Biochemist: The target is a bacterial SnoaL-like domain-containing protein, with this sequence: MVGVGIRVLRAARESALTSARNEILEVFANATGDRVVVRWMCSGSNNGMFGLPADGRPVKFSGIAIWRIENGRLAECWIERAALEAYRDLTSP

The starting minibinder is: MSEPDPEKQKKAVEILKEFLDRMSSAESAEEMLEIIEDLMSESGVNLFAALEQIKAEDPRAFAAFEELAERYPERYAEYLRRYQ

Folding the sequences together gives this model.
Amino acid sequence: MVGVGIRVLRAARESALTSARNEILEVFANATGDRVVVRWMCSGSNNGMFGLPADGRPVKFSGIAIWRIENGRLAECWIERAALEAYRDLTSP
Amino acid sequence: MSEPDPEKQKKAVEILKEFLDRMSSAESAEEMLEIIEDLMSESGVNLFAALEQIKAEDPRAFAAFEELAERYPERYAEYLRRYQ
């Protein structure tokens, strides 16, 4: 649970993306209901992502998270984002 | 070993969607902190008990907590005092 709290705290503080919008693309559980997957698309304006200049360029990247459920509660989370694609987009001429 | 459980599948999706809806509806750092505190309380962990581990594991997340707590000192003064 501490790892989940850490991830939420980071999201609350580290908005390097302004006007952010998250679109849920799909949500589904495994057969036993102890894992839930969300795939989403995030978009917004660059405000210093990856330590790059805050140039306001449009940025868009997808994410996938696996959440573990225990005793009917969110217990753990693993997140992967398409950060390399976003970085390449932001550094291209 | 484990058999399919459609009722648990449905419930798990509902649990995650509710959490995601709360996070997307949060309009302030205080609202996000409430969601975090609720999540930790449901697992039997409070924010104070976790703060030493958060500071050690993710200094950037701890710095985020410090910045948010400075905006809401009435709510988090005890936590800030302990990290003097």

All structures and outcomes here are computed rather than measured, so they may be mistaken.

Does p.Leu39Phe make the binder bind the target better?

Structural biologist: No, predicted binding is far worse. Leu39, in the binder's second helix, rests against target Leu74. With phenylalanine, no reliable pose emerges. The rigid ring may be too bulky there, but there are no new contacts to check that against.

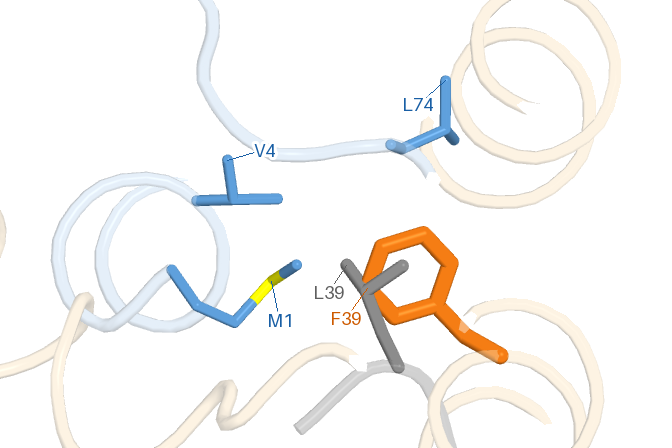
p.Leu39Phe near target Met1, Val4 and Leu74, with the old side chain gray, the new one orange and target residues blue. Only one of the repeated predictions is pictured each time, with dashes for its possible hydrogen bonds; the description keeps to bonds found in a majority of the models.

Biochemist: Is p.Glu57Met likely to strengthen binding?

Structural biologist: Yes, likely. Glu57, in the third helix, has no stable contact. The binder shifts, and methionine lies against target Trp40 and Asn22, with a backbone hydrogen bond to the latter. A flexible, nonpolar chain probably suits the tryptophan ring better than a carboxylate does. This becomes the working design.

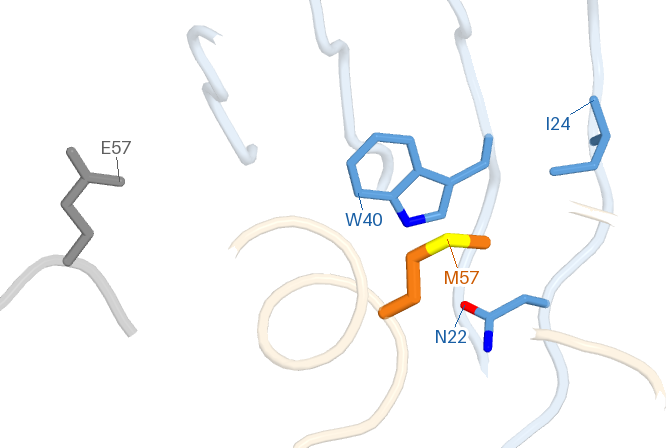
p.Glu57Met with target Asn22, Ile24 and Trp40.

Biochemist: Would the p.Ser2Ala variant be a stronger or a weaker candidate?

Structural biologist: Neither; it seems equivalent in the predictions. Ser2, in the binder's opening loop, touches target Thr32. Alanine only grazes it, while binder Val13 regains contact with target Val27. The hydroxyl appears dispensable, and the working design stands.

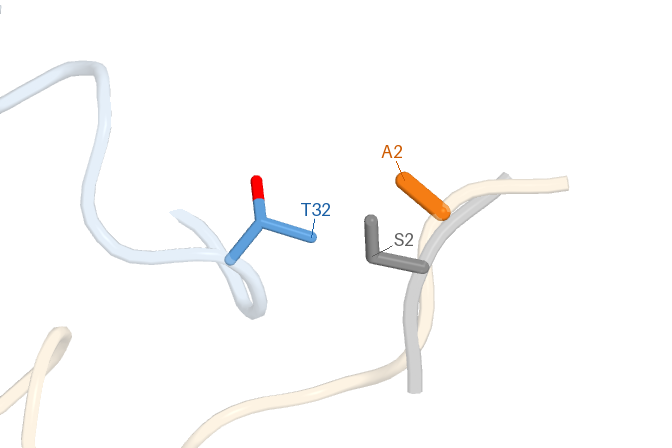
p.Ser2Ala with target Thr32.

Biochemist: Does p.Tyr72Arg improve binding?

Structural biologist: No, predicted binding stays about the same. The pose moves, but neither residue at this binder loop position engages the target consistently, so the new charge has no evident partner. Tyr72 stays.

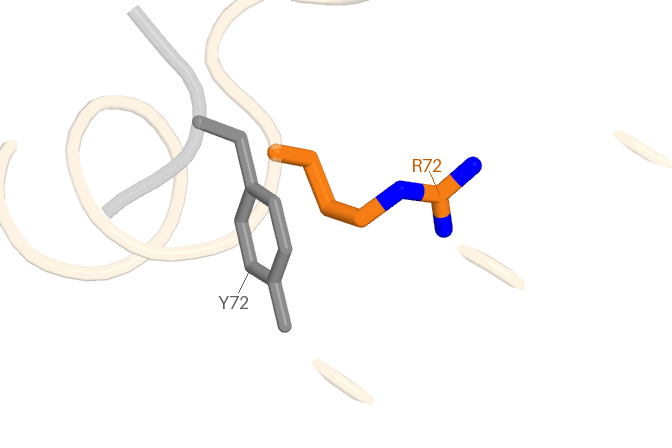
p.Tyr72Arg, with no target residue near enough to draw.

Biochemist: Are p.Met40Tyr, p.Glu42Pro and p.Asn46Val together likely to strengthen binding?

Structural biologist: Yes, likely. All lie in the loop after the binder's second helix. Met40 has no lasting contact, whereas tyrosine fits against target Trp67 and Leu74 and makes a backbone hydrogen bond to target Arg73. Position 42 stays clear of the target, and valine gives up Asn46's faint touch on target Leu74 and Ala75. An aromatic ring on a hydrophobic patch is a plausible explanation, though proline could also help by stiffening the loop. All three enter the working design.

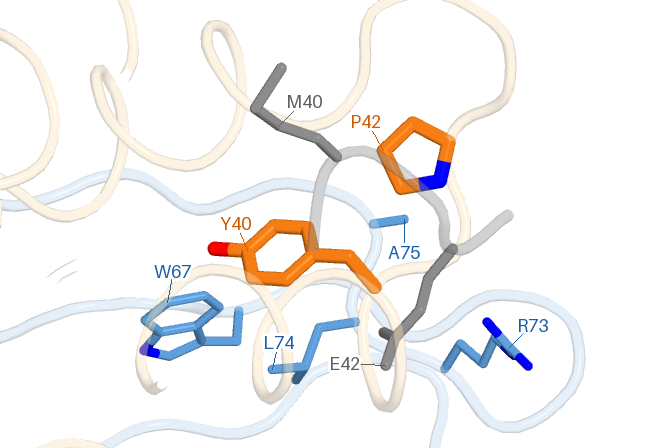
p.Met40Tyr and p.Glu42Pro with target Trp67, Arg73, Leu74 and Ala75.

Biochemist: Would p.Ala56Trp make a stronger or a weaker candidate?

Structural biologist: Weaker, the predictions suggest. Ala56, in the third helix, sits against target Ile79. Tryptophan finds no stable partner, and neighboring Met57 loses its hold on target Asn22 and Trp40. The large ring probably displaces a helix that needs to lie close.

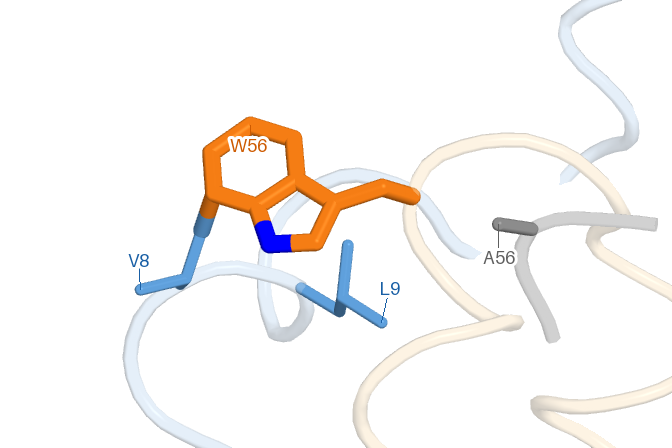
p.Ala56Trp with target Val8 and Leu9.

Biochemist: Does combining p.Ala56Arg with p.Glu66Gln help binding?

Structural biologist: No, it is predicted to bind worse. Arginine also loses target Ile79, and binder Met57 again lets go of target Asn22 and Trp40. In the fourth helix, glutamine drops Glu66's slight contact with target Arg10 and Ala11. The effects aren't separable, but the repeated pattern suggests position 56 needs to be small.

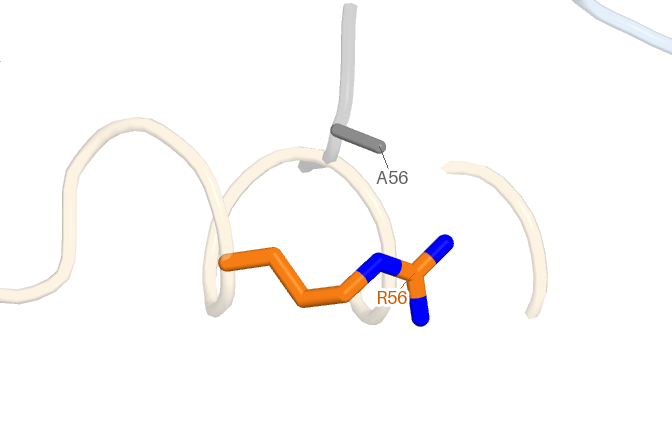
p.Ala56Arg, with no target residue near enough to draw.

Biochemist: Is p.Pro4Gln likely to strengthen binding?

Structural biologist: No, it is probably neutral. Pro4, in the opening loop, leans on target Ala31. Glutamine hardly reaches it, but binder Asp5 picks up target Thr32, perhaps compensating. The working design keeps proline.

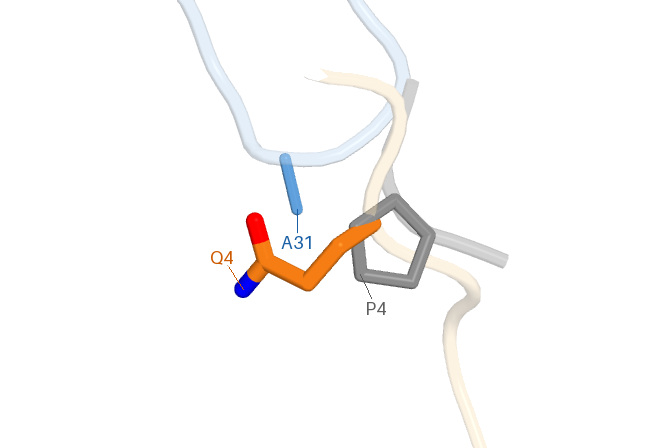
p.Pro4Gln with target Ala31.

Biochemist: Would p.Tyr76Asp with p.Leu80Phe be stronger or weaker?

Structural biologist: Weaker, as modelled. Both positions are in the fifth helix and have no steady contact beforehand. Aspartate now hydrogen-bonds to the backbone of target Val4 and Gly5, and phenylalanine meets target Val4, Gly5 and Val8. However, the pose shifts and binder Ala56 leaves target Ile79. New contacts near the target's N-terminus may not repay disturbing the existing site.

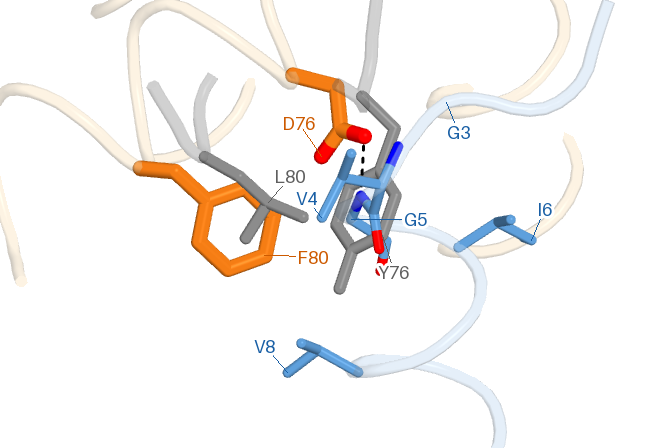
p.Tyr76Asp and p.Leu80Phe with target Gly3, Val4, Gly5, Ile6 and Val8.

Biochemist: Does p.Tyr40Arg make it bind better?

Structural biologist: No, predicted binding falls. Arginine keeps the backbone hydrogen bond to target Arg73 but loses tyrosine's packing against target Trp67 and Leu74. Binder Leu39 also loses its backbone pairing with that leucine. This single mutation supports the idea that the ring matters on this nonpolar patch, so Tyr40 stays.

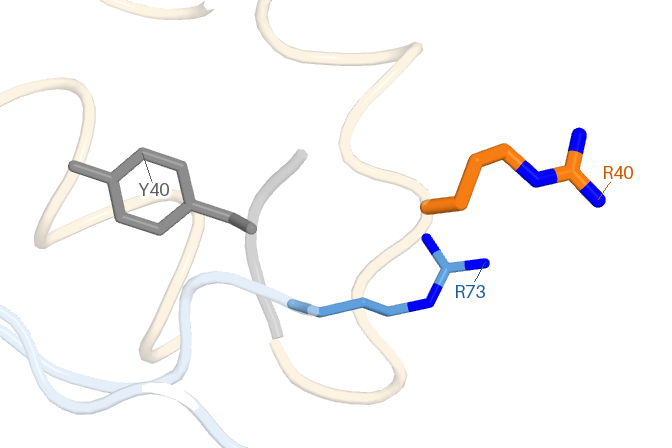
p.Tyr40Arg with target Arg73.

Biochemist: Are p.Ala12Lys, p.Ile54Leu and p.Tyr76Trp likely to strengthen binding?

Structural biologist: No, they probably weaken it greatly. In the working design, first-helix Ala12 sits against target Gly33, third-helix Ile54 touches target Trp67, and Tyr76 has no regular partner. The candidate yields no dependable pose. Lysine may be too long for such a close approach, but the responsible mutation can't be identified.

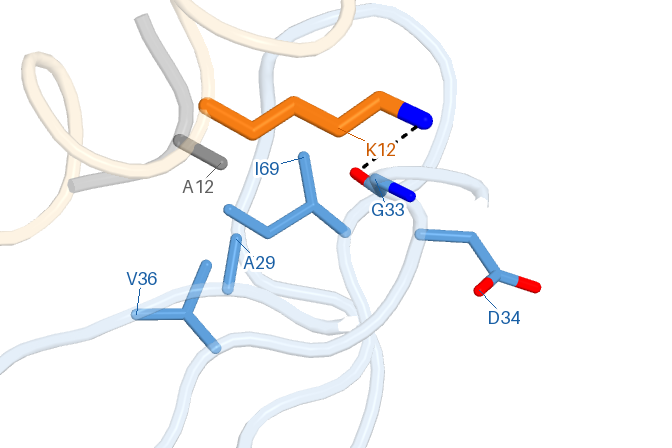
p.Ala12Lys with target Ala29, Gly33, Asp34, Val36 and Ile69.

Biochemist: Would p.Asp5Ser with p.Val46Asn be a stronger or a weaker candidate?

Structural biologist: Stronger, it seems from the predictions. Serine keeps Asp5's backbone pairing with target Ala31, and loop position 46, restored to asparagine, still has no firm contact. The changes come elsewhere as the pose adjusts. Binder Val45 pairs with the backbone of target Ala75, Ala12 reaches target Ile69, and Tyr40 trades packing on target Trp67 for a hydrogen bond to it. The benefit looks indirect and can't be assigned to either mutation. Both join the working design.

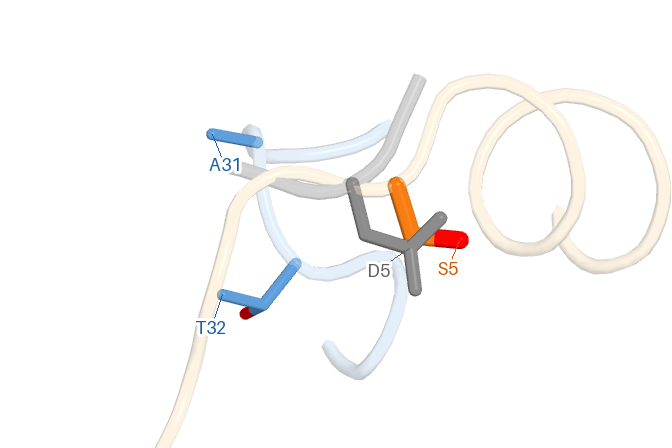
p.Asp5Ser with target Ala31 and Thr32.

Biochemist: Does p.Ser2Ala plus p.Phe19Tyr improve binding?

Structural biologist: No, predicted binding drops sharply. Position 2 still touches target Thr32, and position 19, in the first helix, still meets target Trp67 and Leu74. But binder Leu20 loses target Val38, and Val45 loses its backbone pairing. Since p.Ser2Ala alone is neutral in an earlier design, suspicion falls on tyrosine, whose hydroxyl may be costly to bury in nonpolar surroundings.

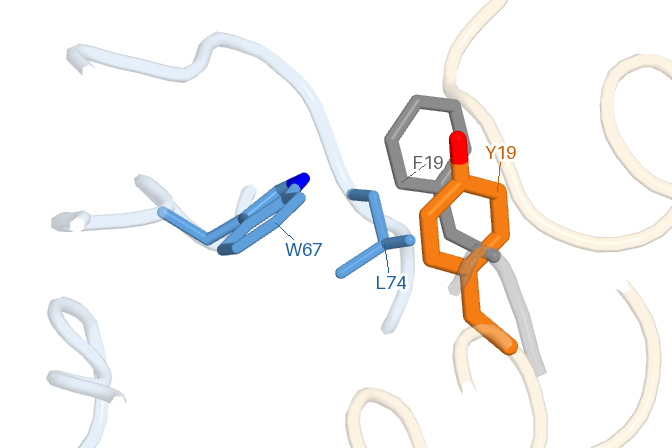
p.Phe19Tyr with target Trp67 and Leu74.

Biochemist: Are p.Ser5Val, p.Phe19Leu and p.Glu66Trp likely to strengthen it?

Structural biologist: No, a large loss is predicted. Valine gives up the backbone bond to target Ala31. Leucine retains target Trp67 and Leu74, yet binder Leu20 again slips off target Val38. Tryptophan replaces a marginal contact with target Ala12 by packing against target Leu9 and Arg13. Leucine may fill its space less well than phenylalanine, though any of the three could contribute.

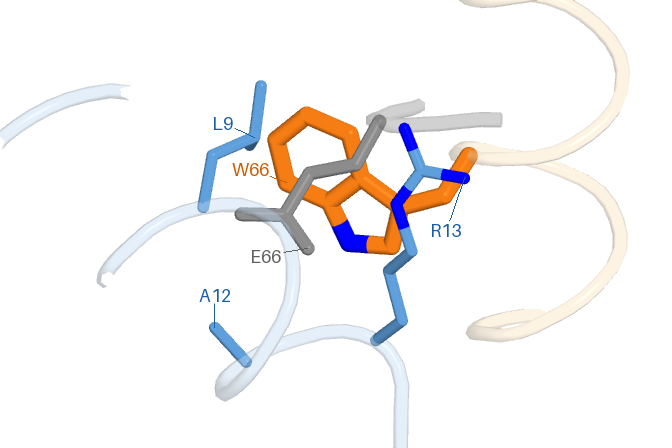
p.Glu66Trp with target Leu9, Ala12 and Arg13.

Biochemist: Would p.Ser2Trp with p.Phe19Tyr be stronger or weaker?

Structural biologist: Much weaker, as modelled. Tryptophan keeps target Thr32, and tyrosine keeps target Trp67 and Leu74. In the shifted pose, binder Ala12 loses target Ile69, and Gln53 loses target Glu76 and its hydrogen bond to the backbone of Cys77. Tyr19 is common to both candidates with this pairing of positions, which strengthens the case against its hydroxyl without isolating it.

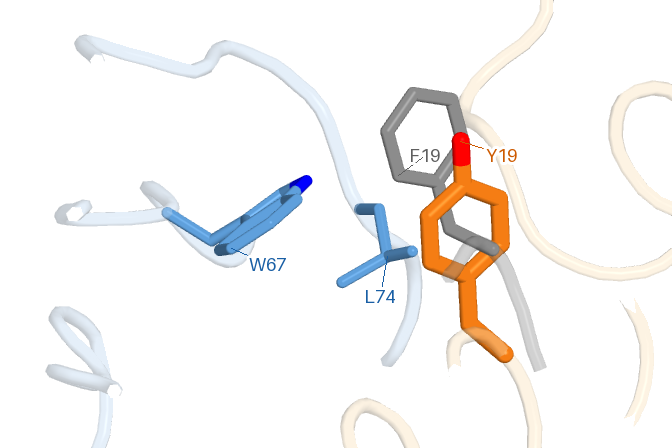
p.Phe19Tyr with target Trp67 and Leu74.

Biochemist: Do p.Lys17Glu and p.Lys55Leu make it bind better?

Structural biologist: No, it is predicted to bind far worse. First-helix Lys17 lies against target Val27, which glutamate scarcely reaches. In the third helix, leucine loses Lys55's light touch on target Arg81. Binder Leu20 also leaves target Val38. Lysine's long hydrocarbon stem may cover Val27 better than glutamate can, but removing two positive charges could have wider effects.

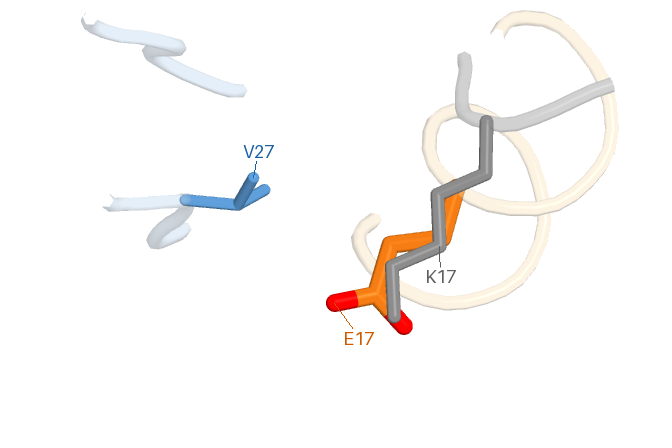
p.Lys17Glu with target Val27.

Biochemist: Are p.Arg60Ala and p.Ala64Ser likely to strengthen binding?

Structural biologist: No, they probably weaken it a great deal. Both are in the fourth helix. Arg60 brushes target Ser15, while alanine brushes target Ser15, Leu17 and Ala20. Ser64 gains contact with target Ala11. Binder Met57 loses its hydrogen bond to target Asn22, and Gln53 leaves target Glu76, but these modest changes don't readily explain so large a drop.

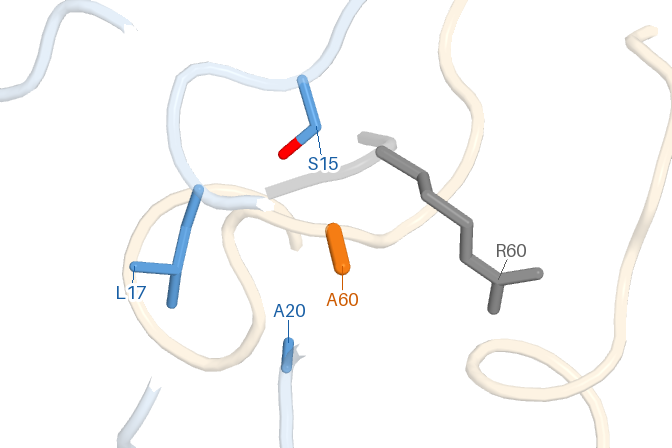
p.Arg60Ala with target Ser15, Leu17 and Ala20.

Biochemist: Would p.Tyr40His with p.Glu67Asp be a stronger or a weaker candidate?

Structural biologist: Far weaker, the predictions say. Histidine touches target Trp67 and Leu74 and makes a backbone bond to target Arg73, but lacks tyrosine's hydrogen bond to Trp67 and contact with target Ala75. In the fourth helix, aspartate loses Glu67's contact with target Leu9. Both replacements are shorter, so lost reach could matter at either site.

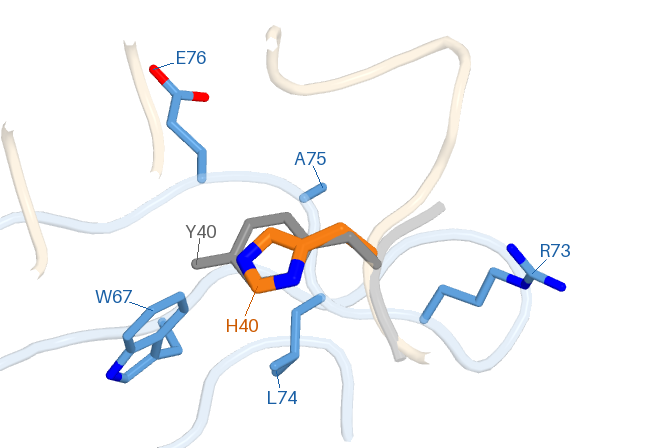
p.Tyr40His with target Trp67, Arg73, Leu74, Ala75 and Glu76.

Biochemist: Does p.Leu20Arg improve binding?

Structural biologist: No, predicted binding is far worse. Leu20, in the first helix, rests on target Val38. Arginine lies against target Trp40 instead, while binder Lys17 loses target Val27 and Tyr40 loses its hydrogen bond to target Trp67. A long, charged side chain probably can't substitute for leucine on this hydrophobic strand surface.

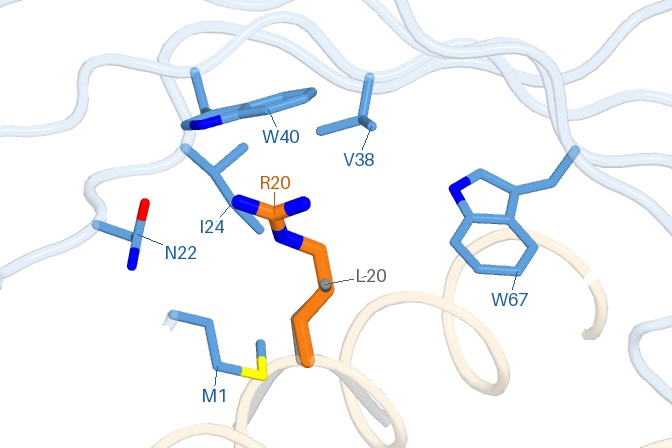
p.Leu20Arg with target Met1, Asn22, Ile24, Val38, Trp40 and Trp67.

Biochemist: Which design is best overall, and what does this target want?

Structural biologist: The best carries p.Asp5Ser, p.Met40Tyr, p.Glu42Pro and p.Glu57Met, with position 46 back at asparagine. It is predicted to bind far better than the starting design, with a confidently modelled interface. Its sequence is: MSEPSPEKQKKAVEILKEFLDRMSSAESAEEMLEIIEDLYSPSGVNLFAALEQIKAMDPRAFAAFEELAERYPERYAEYLRRYQ

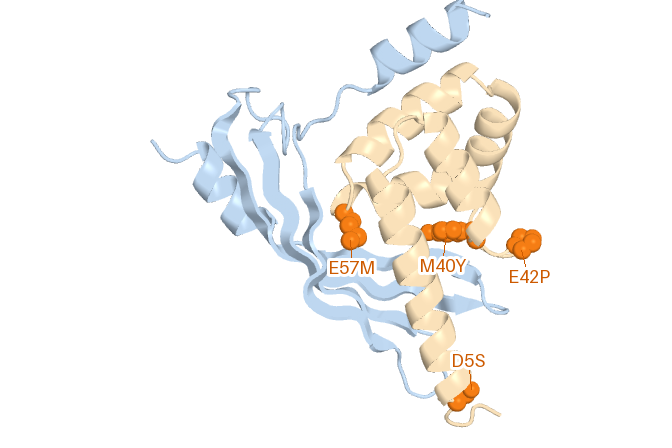
The final complex, with the target pale blue, the binder pale orange and side chains that differ from the start as orange spheres.

Structural biologist: The predictions favor nonpolar coverage of the target's strands. The binder's first helix supplies Val13 against target Val27 and Phe28, Leu16 against Val36, Val38 and Trp67, Phe19 against Trp67 and Leu74, and Leu20 against Val38. Flexible Met57 covers target Trp40, and Tyr40 offers both a ring for target Leu74 and a hydrogen bond to Trp67.

Backbone hydrogen bonds appear to secure the edges: binder Ser5 and Gln9 to target Ala31, Leu39 and Ser41 to target Leu74, Val45 to target Ala75, and Gln53 to target Cys77. Binder positions 2, 4 and 72 tolerate the single substitutions tried.

The predictions argue against bulk at binder positions 39 and 56 and arginine at 20 or 40. Less certainly, because those mutations come in combinations, they favor keeping Ala12 small, Lys17 long and Phe19 unchanged. Above all, they favor preserving the hydrophobic packing and backbone pairing over reaching for extra contacts at the periphery.